Mutating an antibody Fv against a Chryseobacterium DUF6876 protein

The target is a DUF6876 domain-containing protein from Chryseobacterium: MNSNNRTSANDLYNVYLVPEELHGYKDGYEFTEGVYDITTYENCLWLFDLILDQKTDADPETQIWCLKRMKQDFFMLTCKNKEGRKCAEIKNVEACFYFDDLTIIKKGKLFCLPIEENIY

The starting Fv, numbered sequentially along each chain: VH: QVQLVESGGGVVQPGRSLRLSCAASGFILTAFNMHWVRQAPGKGLEWVAVMTANGGDTDYVDSVKGRFTISRDNSKNTLYLQMNRLRAEDTAVYYCARTVGGGLSPHIALILMRRDVWGQGTTVTVSS VL: DIQMTQSPSSLSASVGDRVTITCRASQGIGKFLGWYQQKPGKAPKRLIYAASRLASGVPSRFSGSGSGTEFTLTISSVQPEDFVTYYCLQVYDTRLTFGGGTKVEIK

Here is the predicted structure of the unmutated complex.
Amino acid sequence: MNSNNRTSANDLYNVYLVPEELHGYKDGYEFTEGVYDITTYENCLWLFDLILDQKTDADPETQIWCLKRMKQDFFMLTCKNKEGRKCAEIKNVEACFYFDDLTIIKKGKLFCLPIEENIY
Amino acid sequence: QVQLVESGGGVVQPGRSLRLSCAASGFILTAFNMHWVRQAPGKGLEWVAVMTANGGDTDYVDSVKGRFTISRDNSKNTLYLQMNRLRAEDTAVYYCARTVGGGLSPHIALILMRRDVWGQGTTVTVSS
Amino acid sequence: DIQMTQSPSSLSASVGDRVTITCRASQGIGKFLGWYQQKPGKAPKRLIYAASRLASGVPSRFSGSGSGTEFTLTISSVQPEDFVTYYCLQVYDTRLTFGGGTKVEIK
């Protein structure tokens, strides 16, 4: 396999077209089926714990969390609102994660993929 | 919830026809490869036919080619298997199954393999 | 067609035994292999997907391993409800193929 064939986790095939089961997580947080698909395969619950540790829940704004590979097994995690205002930045996140990037939409206590944003 | 429900099975004489239906809910049929799989009494599982995601290409196991036709009605989100010129060896439980479609990187396809789903089956008995 | 050779075709075990079932593919299929359990009169139930990932609600005594052409299903401590038939399935190709099945019988 050519290592340059890695893709964004957001390139998931167009299979998330209707509402599906929501999966519970800690403290009343929930995952959509798309987030659950990635989480169970990549073992990446640590990402959601890191997001929750940033304590950005004071505002009901939709949050856009981006995990991006900087080098090898080190990533940067950033949060912005829909207008581009930064709400968090975490550098040097060491992780075993296949993709070069992943974007998670946080709407209150719901985590979803960008393709799922308008389904729920 | 995602669900596949087969129907249309029955007892028929050799040479006759049946049409099986697989009603899908909780997902859009064209987003996935859809299959018919059968199991003869006391035997293992045998793949019968596929209709692929998007373009709807079809393929069949050799023993049914020319006799069986897989199709779908997207407005009813339902997959069909038209079975003509039935033979005794077509006697089986018929399942429909969903698998992830082509055109995906291997890693994404493996992630989505969690989404493979089977129905409960419908029984076809071909006897005189 | 990709041929799946499953072995053994049957085996006998006592409750608590470790059971190992294998499948060999006639060509490389990456990790595009599932393991299924089938109780008499029931539809197949998926235990393992992507060669090694446990399906939802499946007990942790089931595990899968392998990649390419050689794959193994392991039951670490067989329970009374596990004395049923198991199949491997490759989904690498759109023409799906199954192993011949393994019937696990109580000794």

All structures and binding outcomes here are computational predictions, and none has been measured.

The first trial makes two CDR-H1 mutations, VH A31->L and VH F32->Y. A31 only grazes target Y13, N14, V15 and L17, while F32 packs against V15. With both introduced, predicted affinity rises, and the variant becomes the baseline. L31 rests on target L17, Y32 keeps the V15 contact, and VH L112 gains target Y16. Fuller hydrophobic packing may explain the gain, though neither mutation is tested alone.

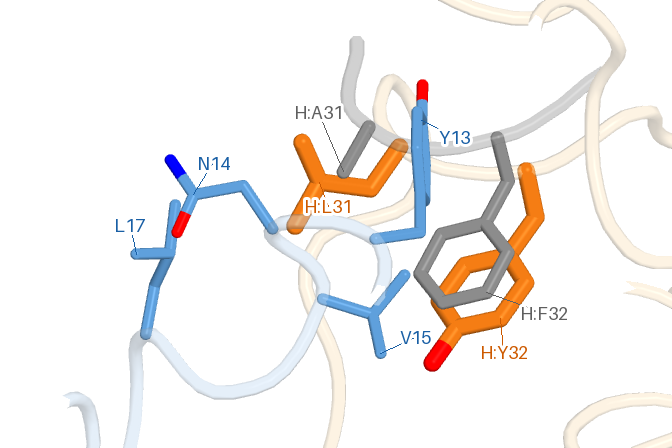
VH A31->L and F32->Y beside target Y13, N14, V15 and L17, with old side chains gray, new ones orange and target residues blue. The close-ups each come from a single predicted structure, whose polar contacts are dashed; only those that persist from model to model count as bonds in the text.

The second trial pairs VH S105->D in CDR-H3 with VL R53->F in CDR-L2. S105 has no stable contact, whereas R53 lies against target Y41 and hydrogen-bonds to its backbone. This variant's predicted affinity climbs above the baseline, and both mutations are kept. D105 hydrogen-bonds to target T7, and F53 still packs on Y41. The new bond and the aromatic pairing plausibly outweigh the loss of the backbone bond and of VH R114's contact with target T40.

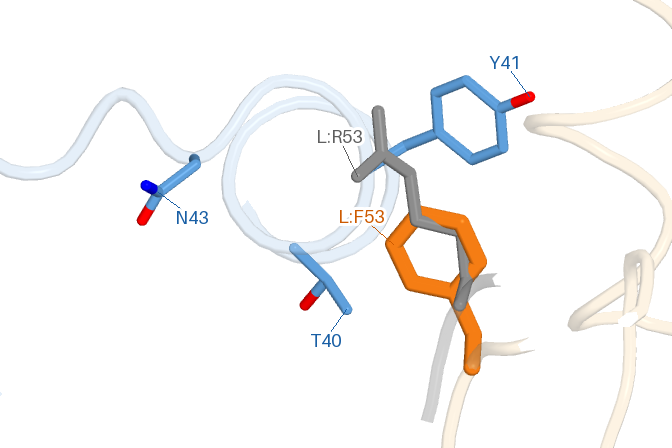
VL R53->F with target T40, Y41 and N43.

Next come VH N54->S in CDR-H2 and VH L110->F in CDR-H3. N54 hydrogen-bonds to target Y13, and L110 packs against target Y41. The variant looks like a far worse binder in the model, so the baseline stays. S54 loses its contact, and F110 only brushes Y41. VH L104 leaves target Y13, and VH H107 trades its bond to target E42 for one to Y41. Serine may be too short, or phenylalanine too bulky.

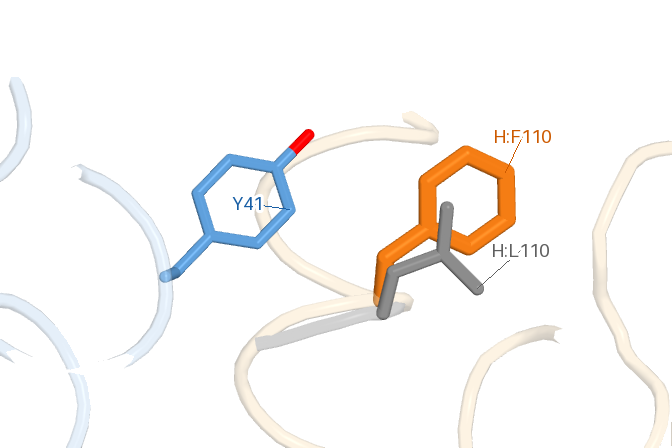
VH L110->F with target Y41.

The fourth trial combines VH L31->P with VH V100->A and M113->F in CDR-H3. L31 packs on target L17 and makes a backbone hydrogen bond to Y13, while the other two have no steady contact. Together they yield a tighter predicted binder, the new baseline. P31 gives up the hydrogen bond but covers both target V15 and L17, and VH L112 shifts from target Y16 to V15. Proline may fit snugly and stiffen the loop, although A100 and F113, still without steady contacts, could help indirectly.

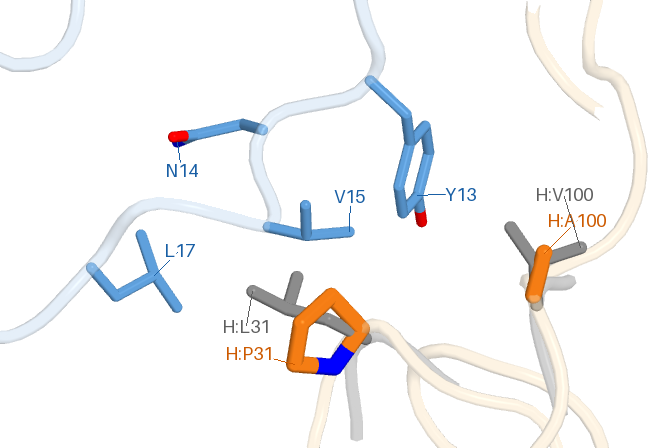
VH L31->P and V100->A with target Y13, N14, V15 and L17.

The fifth trial takes VH G26->P in CDR-H1 with VH L110->F. G26 skims target V18, P19 and E20, and L110 sits on target Y41. With these introduced, predicted affinity falls steeply, and both are dropped. No reliable pose emerges, so contacts cannot explain the fall. Proline may forbid a backbone shape that glycine allows, but F110 is also suspect.

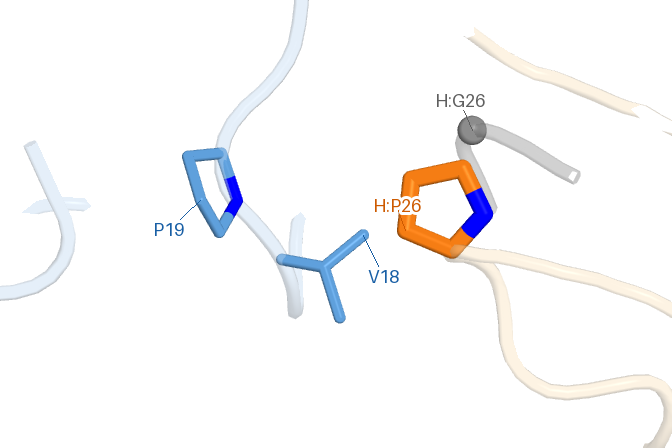
VH G26->P with target V18 and P19.

VH Y32->F and VH L112->G then alter two residues that pack against target V15. Affinity is predicted to sink far below the baseline, which stands. The complex cannot be modelled confidently. Since the starting design docks with F32, the likelier culprit is G112, which removes a hydrophobic side chain and loosens CDR-H3.

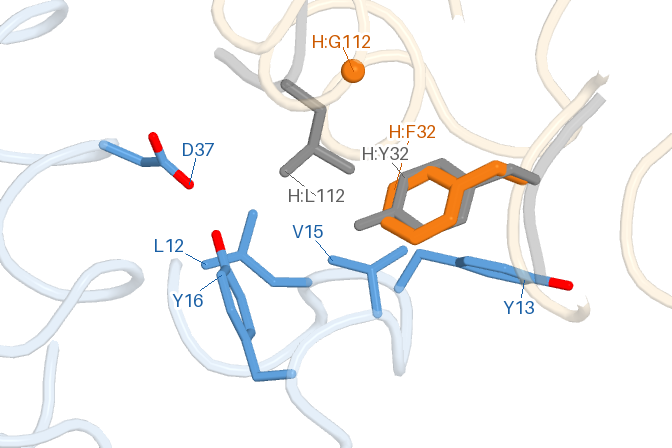
VH L112->G and Y32->F laid onto the baseline pose, with target L12, Y13, V15, Y16 and D37.

The seventh trial brings VH P31->W, H107->V and R114->H. P31 covers target V15 and L17. H107 packs against target Y41, Y98 and F99 and hydrogen-bonds to E42, while R114 forms salt bridges with target E33 and D37 and leans on Y36. The variant looks like a much weaker binder computationally and is discarded. Its pose is uncertain, but valine cannot make that side-chain hydrogen bond, and a short, mostly neutral histidine is unlikely to preserve the salt bridges.

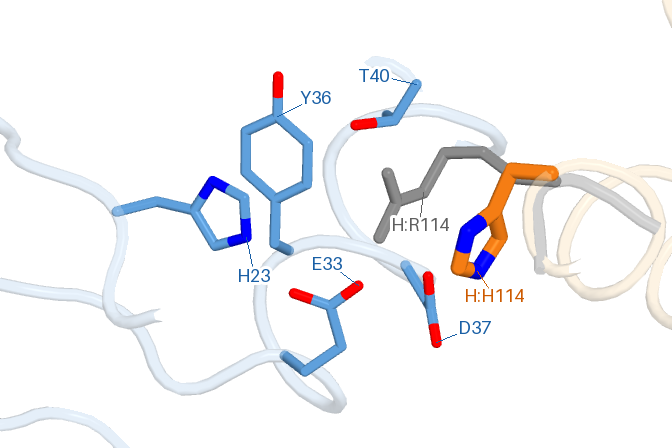
VH R114->H laid onto the baseline pose, with target H23, E33, Y36, D37 and T40.

The eighth trial makes VH H107->F and I111->F. Both original residues touch target Y41 and F99, with H107 also bonding to E42 and I111 reaching D37. The pair yields a far looser predicted binder and is not kept. There is no dependable pose to inspect. Two phenyl rings may crowd this aromatic patch, and neither offers E42 a hydrogen bond.

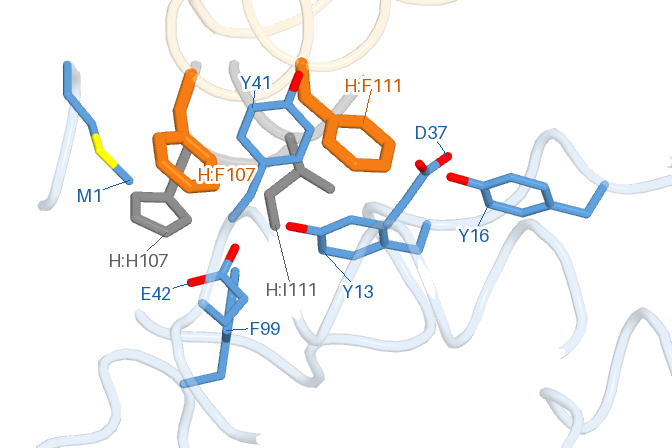
VH I111->F and H107->F with target residues including D37, Y41, E42 and F99.

VH P31->Y and Y32->F follow, at positions that both contact target V15, with P31 also on L17. With this pair, computed affinity drops sharply, leaving the baseline unchanged. F32 holds V15, but Y31 moves to target N14. VH I28 loses target V18, VH R115 loses V15, and VH D105 switches from target T7 to Y98. The large ring at VH 31 may displace the loop.

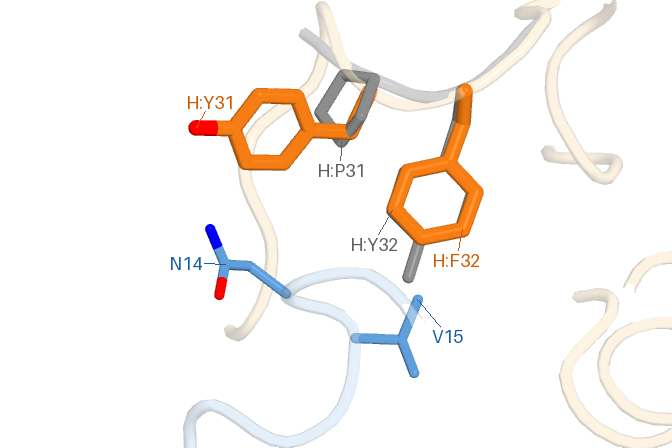
VH P31->Y and Y32->F with target N14 and V15, the baseline binder laid onto the new pose.

The tenth trial tests VH L104->M and VL F53->M, whose original side chains rest on target Y13 and Y41 respectively. Predicted affinity stays about level, and the baseline is retained. Both methionines keep those contacts, and M53 adds target T40, while VH L112 loses target V15. A flexible hydrophobic side chain seems an adequate substitute at both sites.

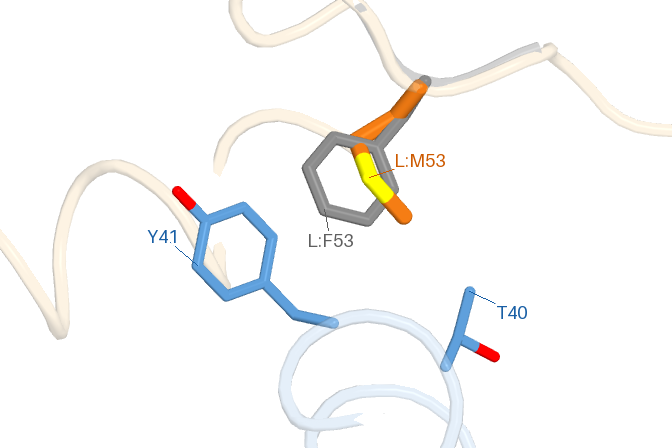
VL F53->M with target T40 and Y41.

Next, VH H107->K joins VL Y49->W in the framework and VL A50->S in CDR-L2. H107 sits among target Y41, E42, Y98 and F99, while Y49 and A50 lightly touch target T40 and Y41 respectively. The model makes this look like a far worse binder, and it is set aside. No pose is trustworthy. Lysine could pair with E42 but may miss histidine's ring packing, and the VL mutations could also contribute.

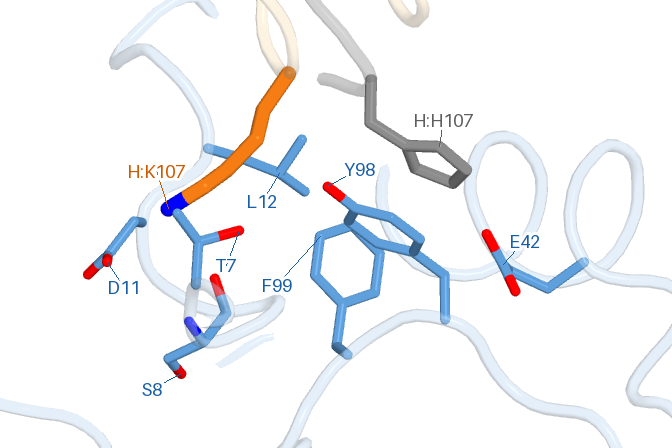
VH H107->K laid onto the baseline pose, with target residues including L12, E42, Y98 and F99.

The twelfth trial combines VH D105->H, L110->F and R114->K. D105 bonds to target T7, L110 packs on Y41, and R114 pairs with E33 and D37. These mutations yield a much looser predicted binder, so none is adopted. The pose is unresolved. Lysine keeps the charge but lacks arginine's broad hydrogen-bonding group, and F110 again accompanies a large loss without being isolated.

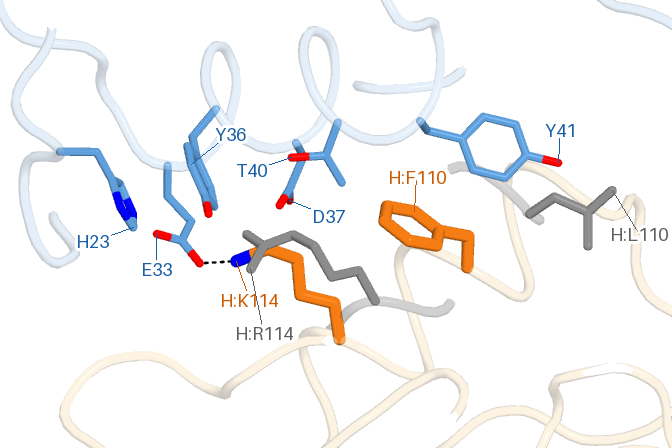
VH R114->K and L110->F with target H23, E33, Y36, D37, T40 and Y41.

VH P31->N, G102->P and H107->R come next. P31 packs on target V15 and L17, G102 in CDR-H3 grazes Y13, and H107 engages E42 and the nearby aromatics. With all three, predicted affinity plunges, and the baseline holds. R107 forms a salt bridge with target E42 and touches L12 and F99, but loses Y41 and Y98. N31 and P102 make no stable contacts, and VH D105 releases target T7. The salt bridge apparently cannot repay these losses.

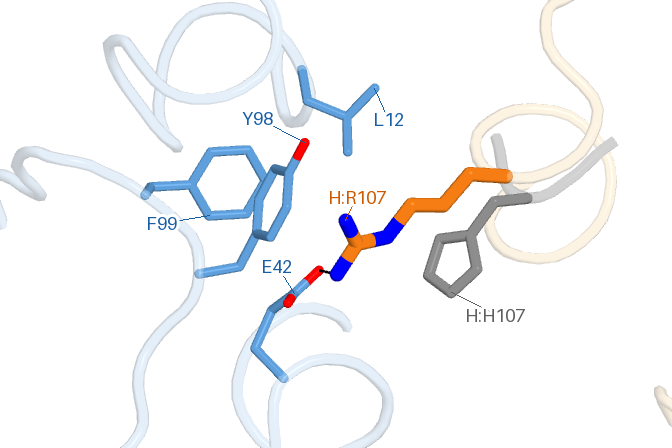
VH H107->R with target L12, E42, Y98 and F99, the baseline binder laid onto the new pose.

The fourteenth trial makes VH L104->M, I108->N and L112->Y. L104 touches target Y13, I108 packs against D11, L12 and F99, and L112 meets V15. Predicted affinity lands far below the baseline, and the variant is dropped. No convincing pose forms. M104 was tolerated earlier, so suspicion falls on polar N108 in a largely hydrophobic site, or on bulky Y112.

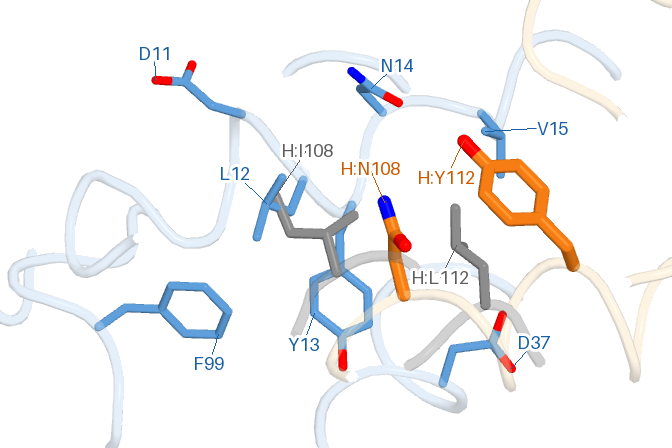
VH I108->N and L112->Y with target residues including D11, L12, V15 and F99.

The fifteenth trial pairs VH R115->K in CDR-H3 with VL F53->G. R115 forms salt bridges with target E20 and D37 and packs on V15 and Y16, while F53 rests on Y41. The variant looks like a far poorer binder in the prediction and is not carried forward. K115 keeps the salt bridges and adds target E33, but loses V15. G53 has no steady contact, and VH D105 loses target T7. Lost packing probably matters more here than charge.

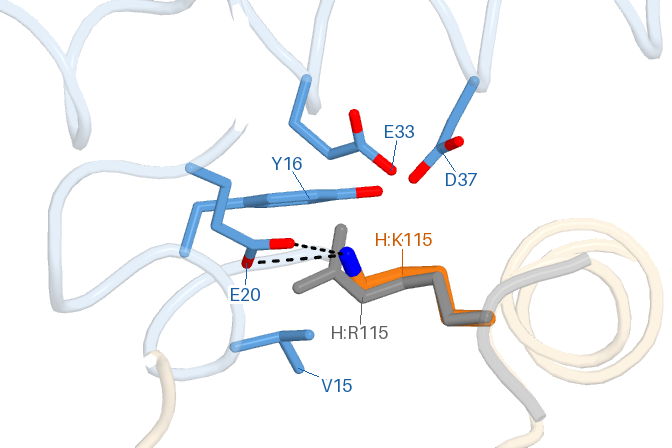
VH R115->K with target V15, Y16, E20, E33 and D37.

The sixteenth trial combines VH I28->L and P31->G in CDR-H1 with VL Y49->L. I28 packs on target L17 and V18, P31 on V15 and L17, and Y49 brushes T40. The set yields a far looser predicted binder, so the baseline remains. Without a reliable pose the cause is unclear, though glycine would remove both proline's packing and its rigidity.

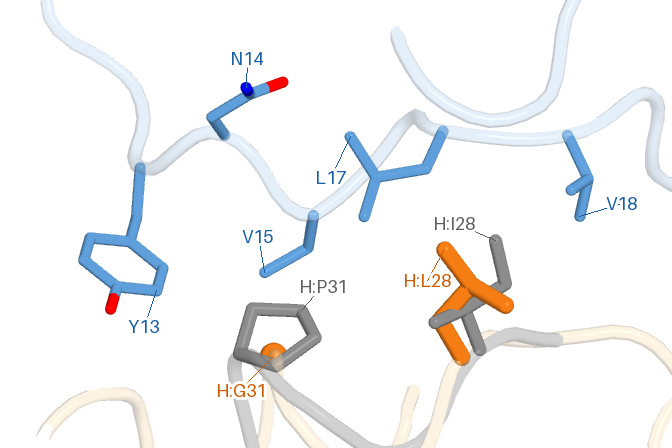
VH I28->L and P31->G laid onto the baseline pose, with target Y13, N14, V15, L17 and V18.

The best design is the baseline from the fourth trial, carrying VH A31->P, F32->Y, V100->A, S105->D and M113->F, plus VL R53->F. It has a confidently modelled interface and is predicted to bind far better than the start.

Its sequence is: VH: QVQLVESGGGVVQPGRSLRLSCAASGFILTPYNMHWVRQAPGKGLEWVAVMTANGGDTDYVDSVKGRFTISRDNSKNTLYLQMNRLRAEDTAVYYCARTAGGGLDPHIALILFRRDVWGQGTTVTVSS VL: DIQMTQSPSSLSASVGDRVTITCRASQGIGKFLGWYQQKPGKAPKRLIYAASFLASGVPSRFSGSGSGTEFTLTISSVQPEDFVTYYCLQVYDTRLTFGGGTKVEIK

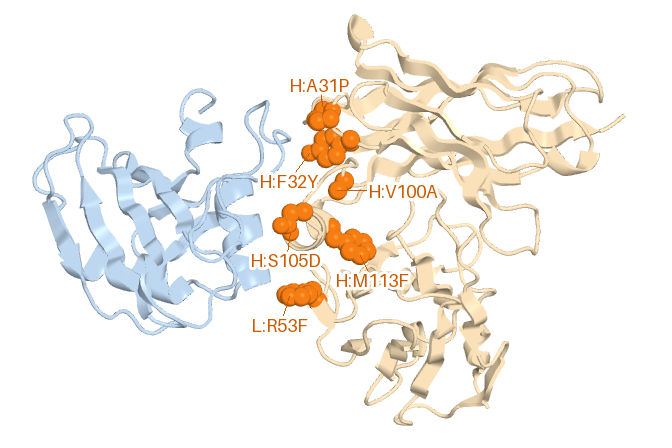
The final complex, with the target pale blue, the binder pale orange and side chains that differ from the start as orange spheres.

For this target, the predictions favor hydrophobic packing backed by well-placed polar contacts. Target V15, L17 and V18 suit VH I28, a compact P31, Y32 and L112. Target L12, Y41 and F99 suit the aliphatic VH I108, L110 and I111, with histidine at VH 107 supplying both ring packing and a hydrogen bond to target E42. Acidic target E20, E33 and D37 are served by arginines at VH 114 and 115, and target T7 by VH D105. Leucine or methionine works at VH 104, against target Y13, as does phenylalanine or methionine at VL 53, against Y41.

The predictions discourage replacing VH H107, putting large aromatics at VH 31, 110, 111 or 112, and swapping packing residues for glycine or polar side chains. Because every trial changes several residues, these preferences are inferences from combinations.